# Shaping a minibinder against a PIN domain-containing protein

Target, a PIN domain-containing protein from the Parcubacteria group: MRALVDADFLVALAKEDDSNHQKALVKVAELKDATIFITPFTVSEAVTVLSYKVSQNAARALLTSLRQKNFIELPMDKATIEQADKIFLTRKERGVSWIDRFNAALVKSYRLDCILSFDKFYKKVGIPDLF

Starting minibinder, 70 residues: MDFEEFARAIRRVLEEHFGDEARLARSSPPFAFAYLFFATLRVKGEAGLTNEETREFILRYREALREELR

Computed backbone of the complex, before any changes:
């Protein structure tokens, strides 16, 4: 199984008082033979959130764990960025970020199986979130 | 595998990959949570744990870490 991981999932794992903390732990336990894909944007977002909301030490720990060979970093694809820009500029919906649209485009272009995220947006656009 | 074996395996994986930072993880449970994604995937794969076994152990491990904060 080939899964893209979103920042909210990583924060939920690493931040004990996150409302999704236990759901995230259970989901990790359910991953079998999973290949985990991540983007530089997701790494930056998750680490920044932890540094601000938890501690610098938690943020450093997350960064070093995400740099292990078990995670495959996808390149910053110019065509996918342009696709996300185009969708973002034509849509008026509040609450769907540029990053959400970028991640959805990556799942489709790299033919990944699912996304690890709590955002309901992904199901709405036909991307399984395994929840 | 039982829970005590699981907990030892988690600590072993952290020490092998992170060294001194793994010792900090044991002394600061919120810090330890940041490593659990990596460590759980490794221990589950190495030990051939079922999803049900892994879920039981990771939730117990979380509670043990929380009690150390007290």
């Amino acid at each position: 199984m080939r899964a893209l991981v979103d920042a909210d999932f990583l924060v939920a794992l690493a931040k004990e008082d996150d409302s999704n903390h236990q759901k995230a732990l259970v989901k990790v336990a359910e991953l079998k033979d999973a290949t985990i894909f991540i983007t530089p944007f997701t790494v930056s977002e998750a680490v920044t959130v932890l540094s601000y909301k938890v501690s610098q030490n938690a943020a450093r720990a997350l960064l070093t764990s995400l740099r292990q060979k078990n995670f495959i970093e996808l390149p910053m694809d110019k065509a996918t960025i342009e696709q996300a820009d185009k969708i973002f500029l034509t849509r008026k919906e509040r609450g769907v970020s540029w990053i959400d649209r970028f991640n959805a485009a990556l799942v489709k272009s790299y033919r990944l199986d699912c996304i690890l995220s709590f955002d309901k947006f992904y199901k709405k656009v036909g991307i399984p979130d395994l929840f | 595998m039982d829970f005590e074996e699981f907990a030892r395996a988690i600590r072993r994986v952290l020490e092998e990959h992170f060294g001194d930072e793994a010792r900090l993880a044991r002394s600061s449970p919120p810090f330890a949570f940041a490593y659990l994604f990596f460590a759980t995937l490794r221990v589950k794969g190495e030990a051939g744990l079922t999803n049900e076994e892994t879920r039981e152990f990771i939730l117990r491990y979380r509670e043990a870490l929380r009690e150390e904060l007290r």

The site is mostly helical. At its centre is a hydrophobic patch formed by target F9, L10, L13, V28, L31, I36 and F71. One flank runs from target H21 to E30, with E16 in a nearby loop. The other runs from target N57 to S65 and continues into a loop carrying Q68 and N70. The binder's third helix covers the centre, its fourth helix meets the H21 flank, and its first and second helices reach the opposite side.

All structures and binding outcomes here are computed by a model, and none has been measured. Each mutant is made from, and compared with, the parent sequence, meaning the best design so far. Mutations are always in the binder.

## Helices 3 and 4 and the binder's tail

What happens when R42→T and R62→A are made together? The result is a predicted gain. Binder position 42, in helix 3, only grazes target N70 with either side chain. In helix 4, binder R62 hydrogen-bonds to target H21 and lies against H21, Q22 and L25, whereas alanine keeps only the L25 contact.

Elsewhere, binder A34, N51 and L69 pick up contacts with target A58, A29 and E16, respectively. Binder A34 loses its backbone hydrogen bond to target S65, and binder R66 its salt bridge to target E16. Shedding a bulky arginine may let the helices settle differently, but neither mutation can be credited alone. Both enter the parent sequence.

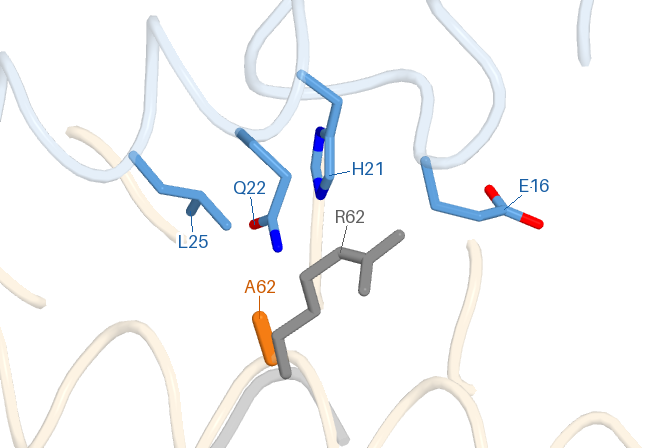
R62→A beside target E16, H21, Q22 and L25, with the old side chain in gray, the new one in orange and target residues in blue. Dashes in these pictures mark polar contacts in a single prediction; a bond that most other predictions lack is treated as absent in the text.

How does L69→R fare? It is predicted to be neutral. Binder L69, in the tail after helix 4, rests against target E16. Arginine keeps that contact and adds a salt bridge, while binder A62 loses touch with target L25. Exposed charge pairs often yield little because both partners give up contact with water, which may apply here. The parent sequence keeps L69.

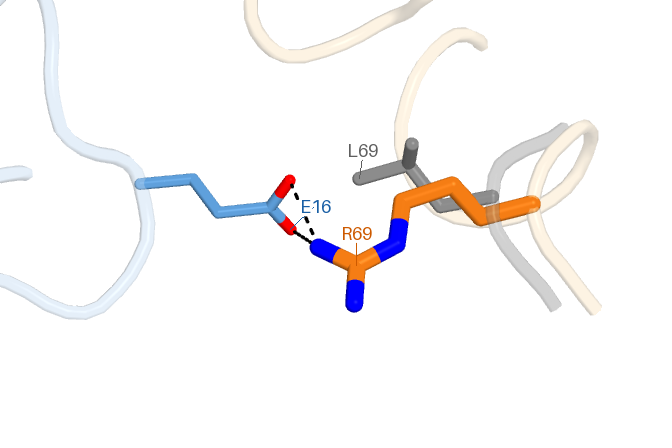
L69→R next to target E16.

What does I58→K do? It brings a large predicted loss. In helix 4, binder I58 sits against target L25 and V28, and the mutant cannot be placed reliably on the target. Lysine probably suits this spot poorly because these nonpolar neighbours offer its charge no partner. I58 stays.

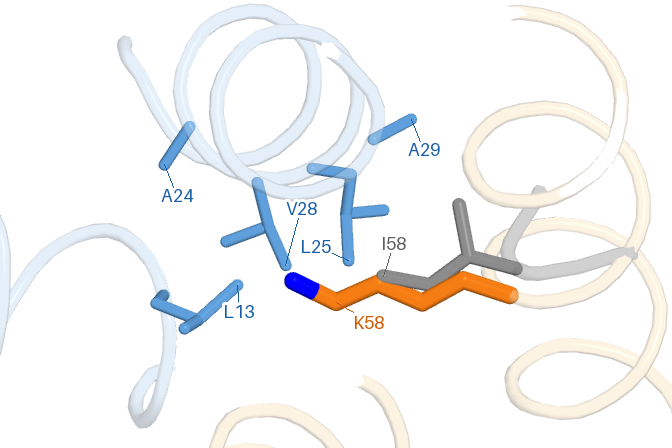
I58→K laid onto the parent's pose, among target L13, A24, L25, V28 and A29.

## The central patch and the R60 to N70 flank

What follows from pairing F37→Y with F38→I? The pair is predicted to be strongly deleterious and is dropped. From helix 3, binder F37 reaches across the whole central hydrophobic patch, while F38 lies against target Q68, N70 and F71. The mutant yields no dependable complex. Tyrosine may push a hydroxyl into nonpolar surroundings, and isoleucine may fail to replace a flat ring, but the two effects cannot be separated.

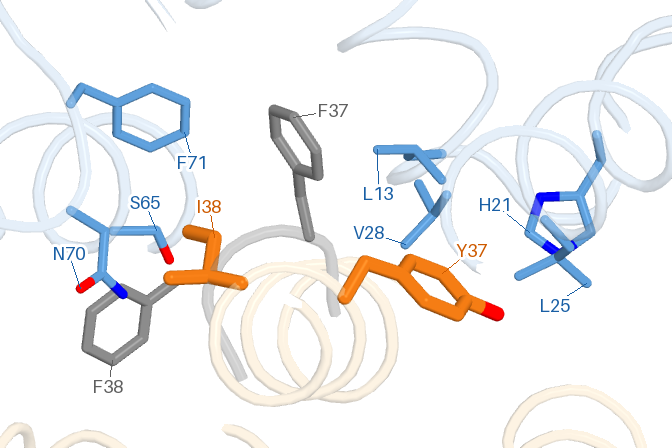
F37→Y and F38→I with target L13, H21, L25, V28, S65, N70 and F71.

What is the effect of E21→T? The model predicts a loss. Binder E21, in helix 2, forms a salt bridge with target R60 in this parent. The shorter, uncharged threonine touches target A61 instead, and binder A34 and N51 lose their contacts with target A58 and A29. Glutamate's reach or charge may suit this flank, although several contacts shift at once. E21 is retained.

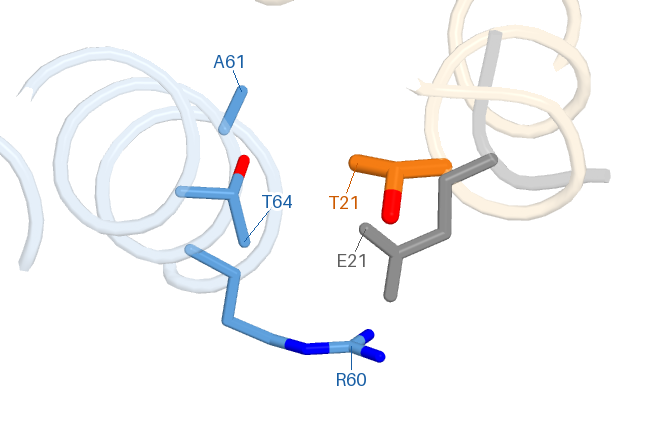
E21→T near target R60, A61 and T64.

How do F38→Y and L59→R perform together? They give a large predicted loss, and neither is kept. In the parent, binder F38 meets target Q68, N70 and F71, and binder L59 in helix 4 meets target L25. The mutant's placement is too uncertain to read new contacts. Each mutation adds polarity to a nonpolar side chain at the interface, so either or both could be responsible.

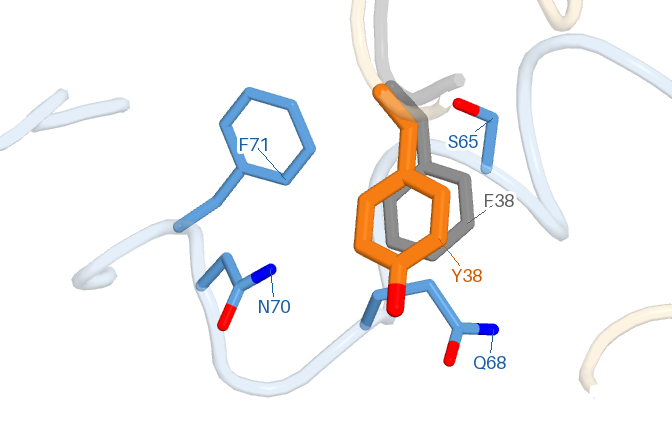
F38→Y beside target S65, Q68, N70 and F71.

## The E16 loop and both flanks

What comes of F33→R? It is predicted to be beneficial and joins the parent sequence. Binder F33, in helix 3, contacts target A14, E16 and H21, and arginine keeps A14 and E16. Binder F37 now reaches target V5 and L116 in place of L31, and binder L41 gains target V28. The salt bridge from binder E21 to target R60 disappears, as does the contact from binder L69 to target E16.

A flexible, positive side chain plausibly suits the surroundings of acidic E16 better than a phenyl ring. No salt bridge from R33 appears in this model, however, and the repacking at the centre may also matter.

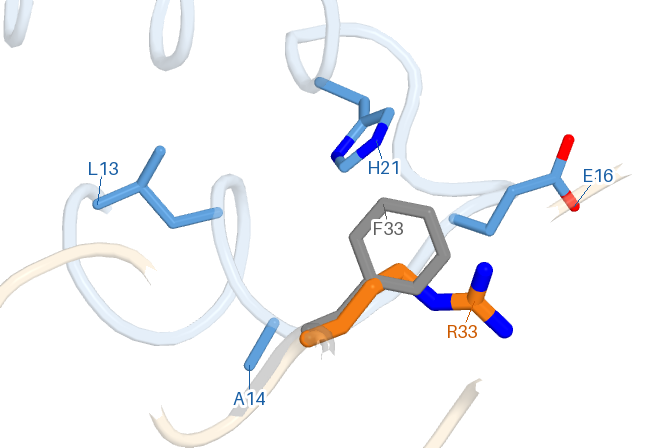
F33→R with target L13, A14, E16 and H21.

What happens with F18→G plus N51→D? A large loss is predicted, so the parent sequence stands. Binder F18, in helix 1, covers target T64, S65 and Q68, while binder N51, in helix 4, touches target A29 and E30. No trustworthy arrangement emerges for the mutant. Glycine removes the ring and tends to destabilize helices, making it a plausible cause, though this pair alone cannot show that.

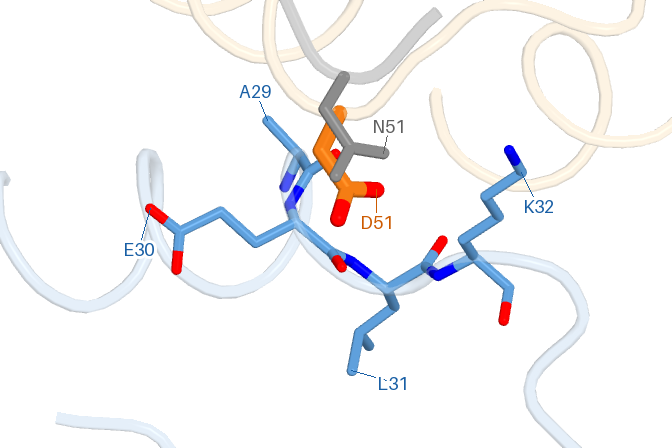
N51→D laid onto the parent's pose, near target A29, E30, L31 and K32.

How does the design respond to F38→P? The mutation is predicted to be strongly deleterious. It removes the ring that lies against target Q68, N70 and F71, and the binder no longer docks convincingly. Proline also lacks the backbone NH needed for helical hydrogen bonding, so it may distort helix 3 right beside binder F37. F38 remains.

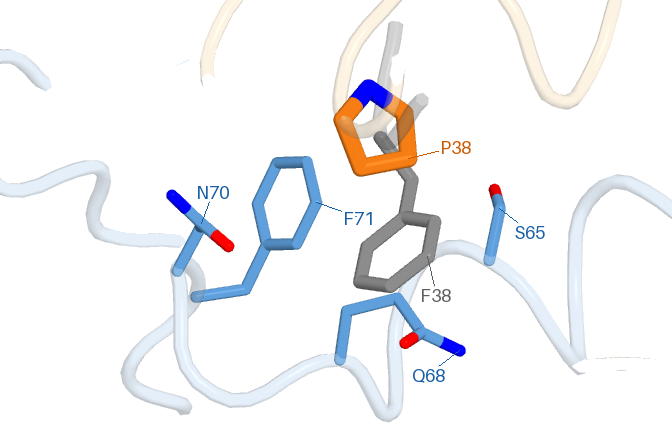
F38→P beside target S65, Q68, N70 and F71.

What about N51→S with R55→V? This mutant shows a large predicted loss and is set aside. In the parent, binder N51 touches target A29 and E30, and binder R55, a turn further along helix 4, forms a salt bridge with E30. The mutant has no reliable modelled interface. Valine cannot make that bridge and favors helices less than arginine does, which may explain the loss, but serine could contribute too.

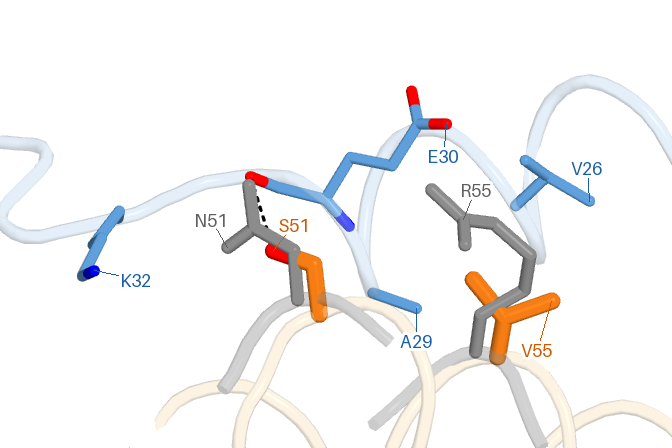
N51→S and R55→V with target V26, A29, E30 and K32.

Does P30→G change anything? Yes, it is predicted to be deleterious, and P30 is kept. This binder proline, early in helix 3, only brushes target V54 and A58, and glycine is similarly marginal against target A14 and A58. Binder R33 gains a salt bridge to target E16, while binder F37 trades target V5 and L116 for L31. These contacts do not clearly explain the loss. Proline's rigidity may help organize the start of the helix.

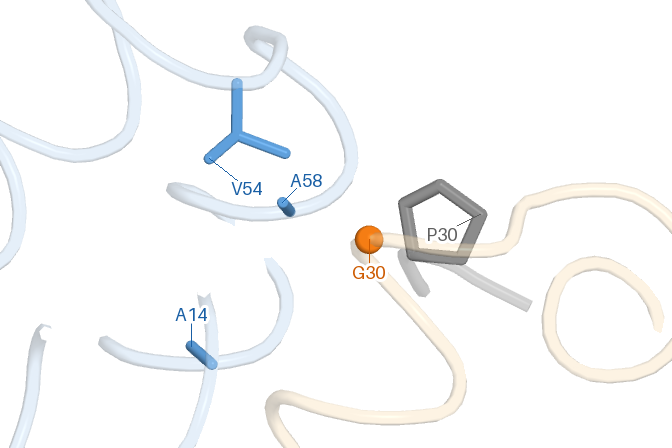
P30→G near target A14, V54 and A58.

What results when F18→G is combined with N51→H? The predicted loss is large, and neither mutation is carried forward. The parent's contacts, binder F18 with target T64, S65 and Q68 and binder N51 with target A29 and E30, give way to an uncertain placement. Both mutants containing F18→G fare badly, which casts suspicion on the glycine, although both also alter position 51.

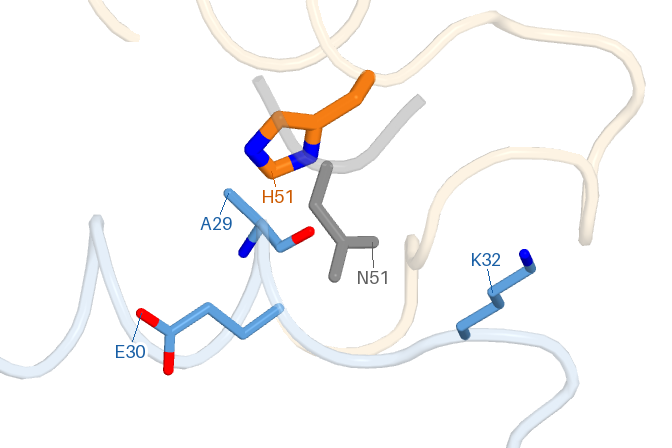
N51→H laid onto the parent's pose, near target A29, E30 and K32.

## The target helix from N57 to T64

How does E21→T behave now that the parent sequence carries R33? It again gives a predicted loss. Here binder E21 only skims target T64, and threonine makes no consistent target contact. Binder F37 regains target L31 and loses V5. Because this parent already lacks the bridge to target R60, breaking it cannot explain both results for this mutation. Glutamate's greater helix preference or longer-range electrostatics could fit both. E21 stays.

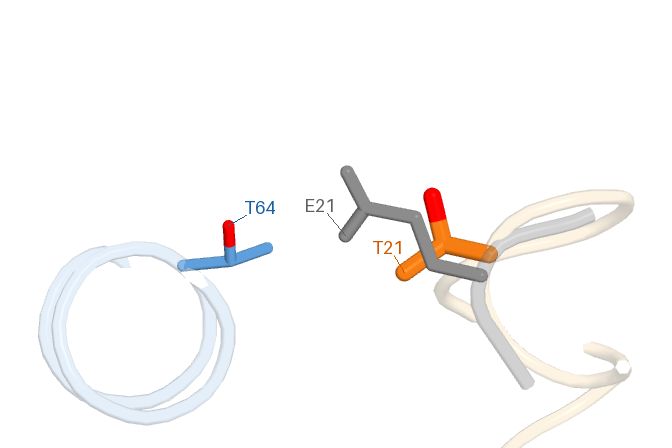
E21→T beside target T64.

What does F31→A do? It produces a predicted gain and becomes part of the parent sequence. Binder F31, in helix 3, leans on target N57 and A61, and alanine retains only N57. Around it, binder L24 reaches target N57, binder P30 settles against target V54, and binder E21 recovers its salt bridge with target R60. Binder F37 loses target V5 and L116. A reasonable inference is that the bulky ring holds neighbouring residues away from this target helix, and alanine lets them approach.

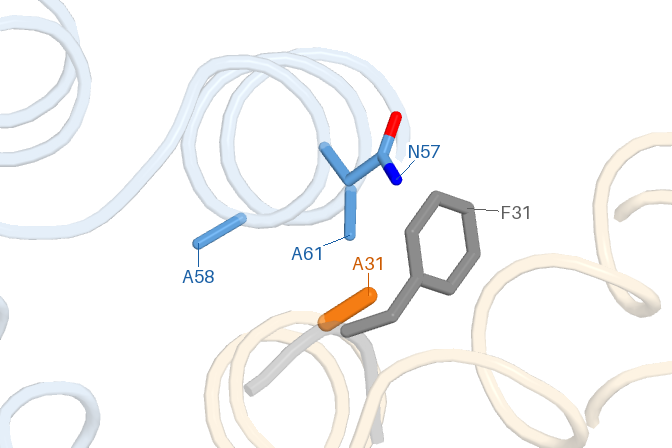
F31→A with target N57, A58 and A61.

## The target helix from Q22 to E30

What does N51→D do on its own? It is predicted to be neutral, so N51 is retained. Asparagine and aspartate both touch target E30, with no evident penalty for the added negative charge. This points to F18→G as the likelier cause of the loss when the two are combined, with the caveat that the parent sequence has since acquired A31.

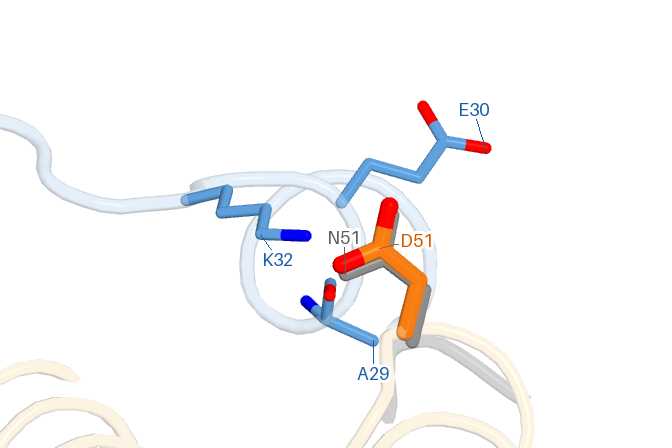
N51→D near target A29, E30 and K32.

How does L59→M compare? The prediction is essentially unchanged. Binder L59 contacts target L25 and V26, whereas methionine contacts only L25, and binder F37 loses target L31. A nonpolar side chain of similar size seems sufficient here. The parent sequence keeps leucine.

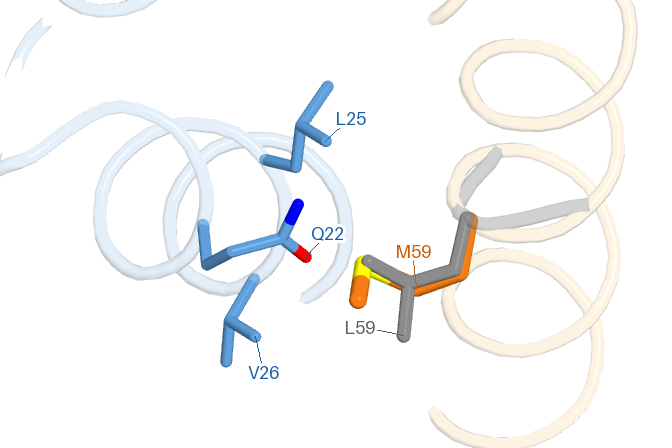
L59→M beside target Q22, L25 and V26.

What is the outcome of F3→D with I58→V? The pair is predicted to be deleterious and is not adopted. Binder position 3, in helix 1, makes no lasting target contact in either form. At binder position 58, the smaller valine keeps target L25 but loses V28, while binder F37 exchanges target L31 for V5. Thinner hydrophobic packing may account for the loss, but aspartate at position 3 could also disturb the binder's own fold.

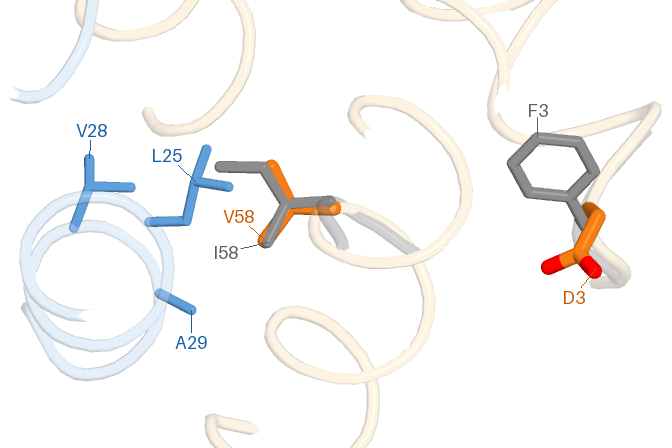
I58→V and F3→D, with target L25, V28 and A29.

## The interface as a whole

The best design carries F31→A, F33→R, R42→T and R62→A, which together give a large predicted gain over the start.

Its sequence is: MDFEEFARAIRRVLEEHFGDEARLARSSPPAARAYLFFATLTVKGEAGLTNEETREFILRYAEALREELR

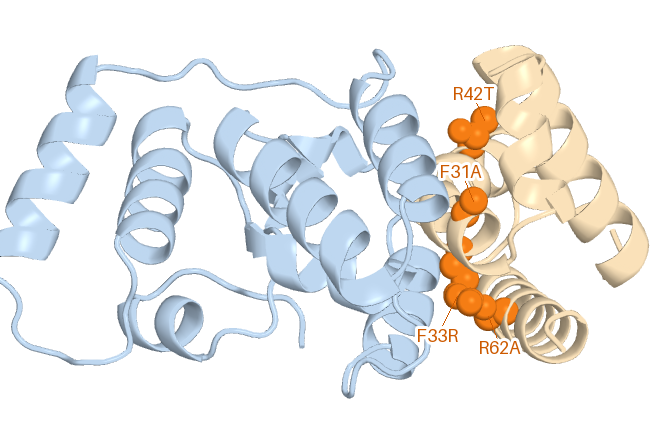
The whole final complex, with the target in pale blue, the binder in pale orange and side chains that differ from the start as orange spheres.

The predictions favor a binder built around nonpolar contacts: F37 in the central patch, F38 against target Q68, N70 and F71, F18 over target T64, S65 and Q68, and I58 against target L25 and V28. Single mutations support the importance of F38 and I58, while the case for F18 and F37 rests on their contacts and on paired mutations. Binder position 59 accepts leucine or methionine.

Around that centre, the predictions favor a small side chain at binder position 31, arginine at 33 near target E16, proline at 30 and glutamate at 21. Alanine at 62 is favored together with threonine at 42. Binder R55 appears worth keeping opposite target E30, and position 51 tolerates asparagine or aspartate.

They argue against lysine at binder position 58, proline at 38, glycine at 30 and threonine at 21, and probably against glycine at 18. An added salt bridge to target E16 is not enough by itself to bring a predicted gain, so each change at the edge is best judged by how the whole interface settles around it.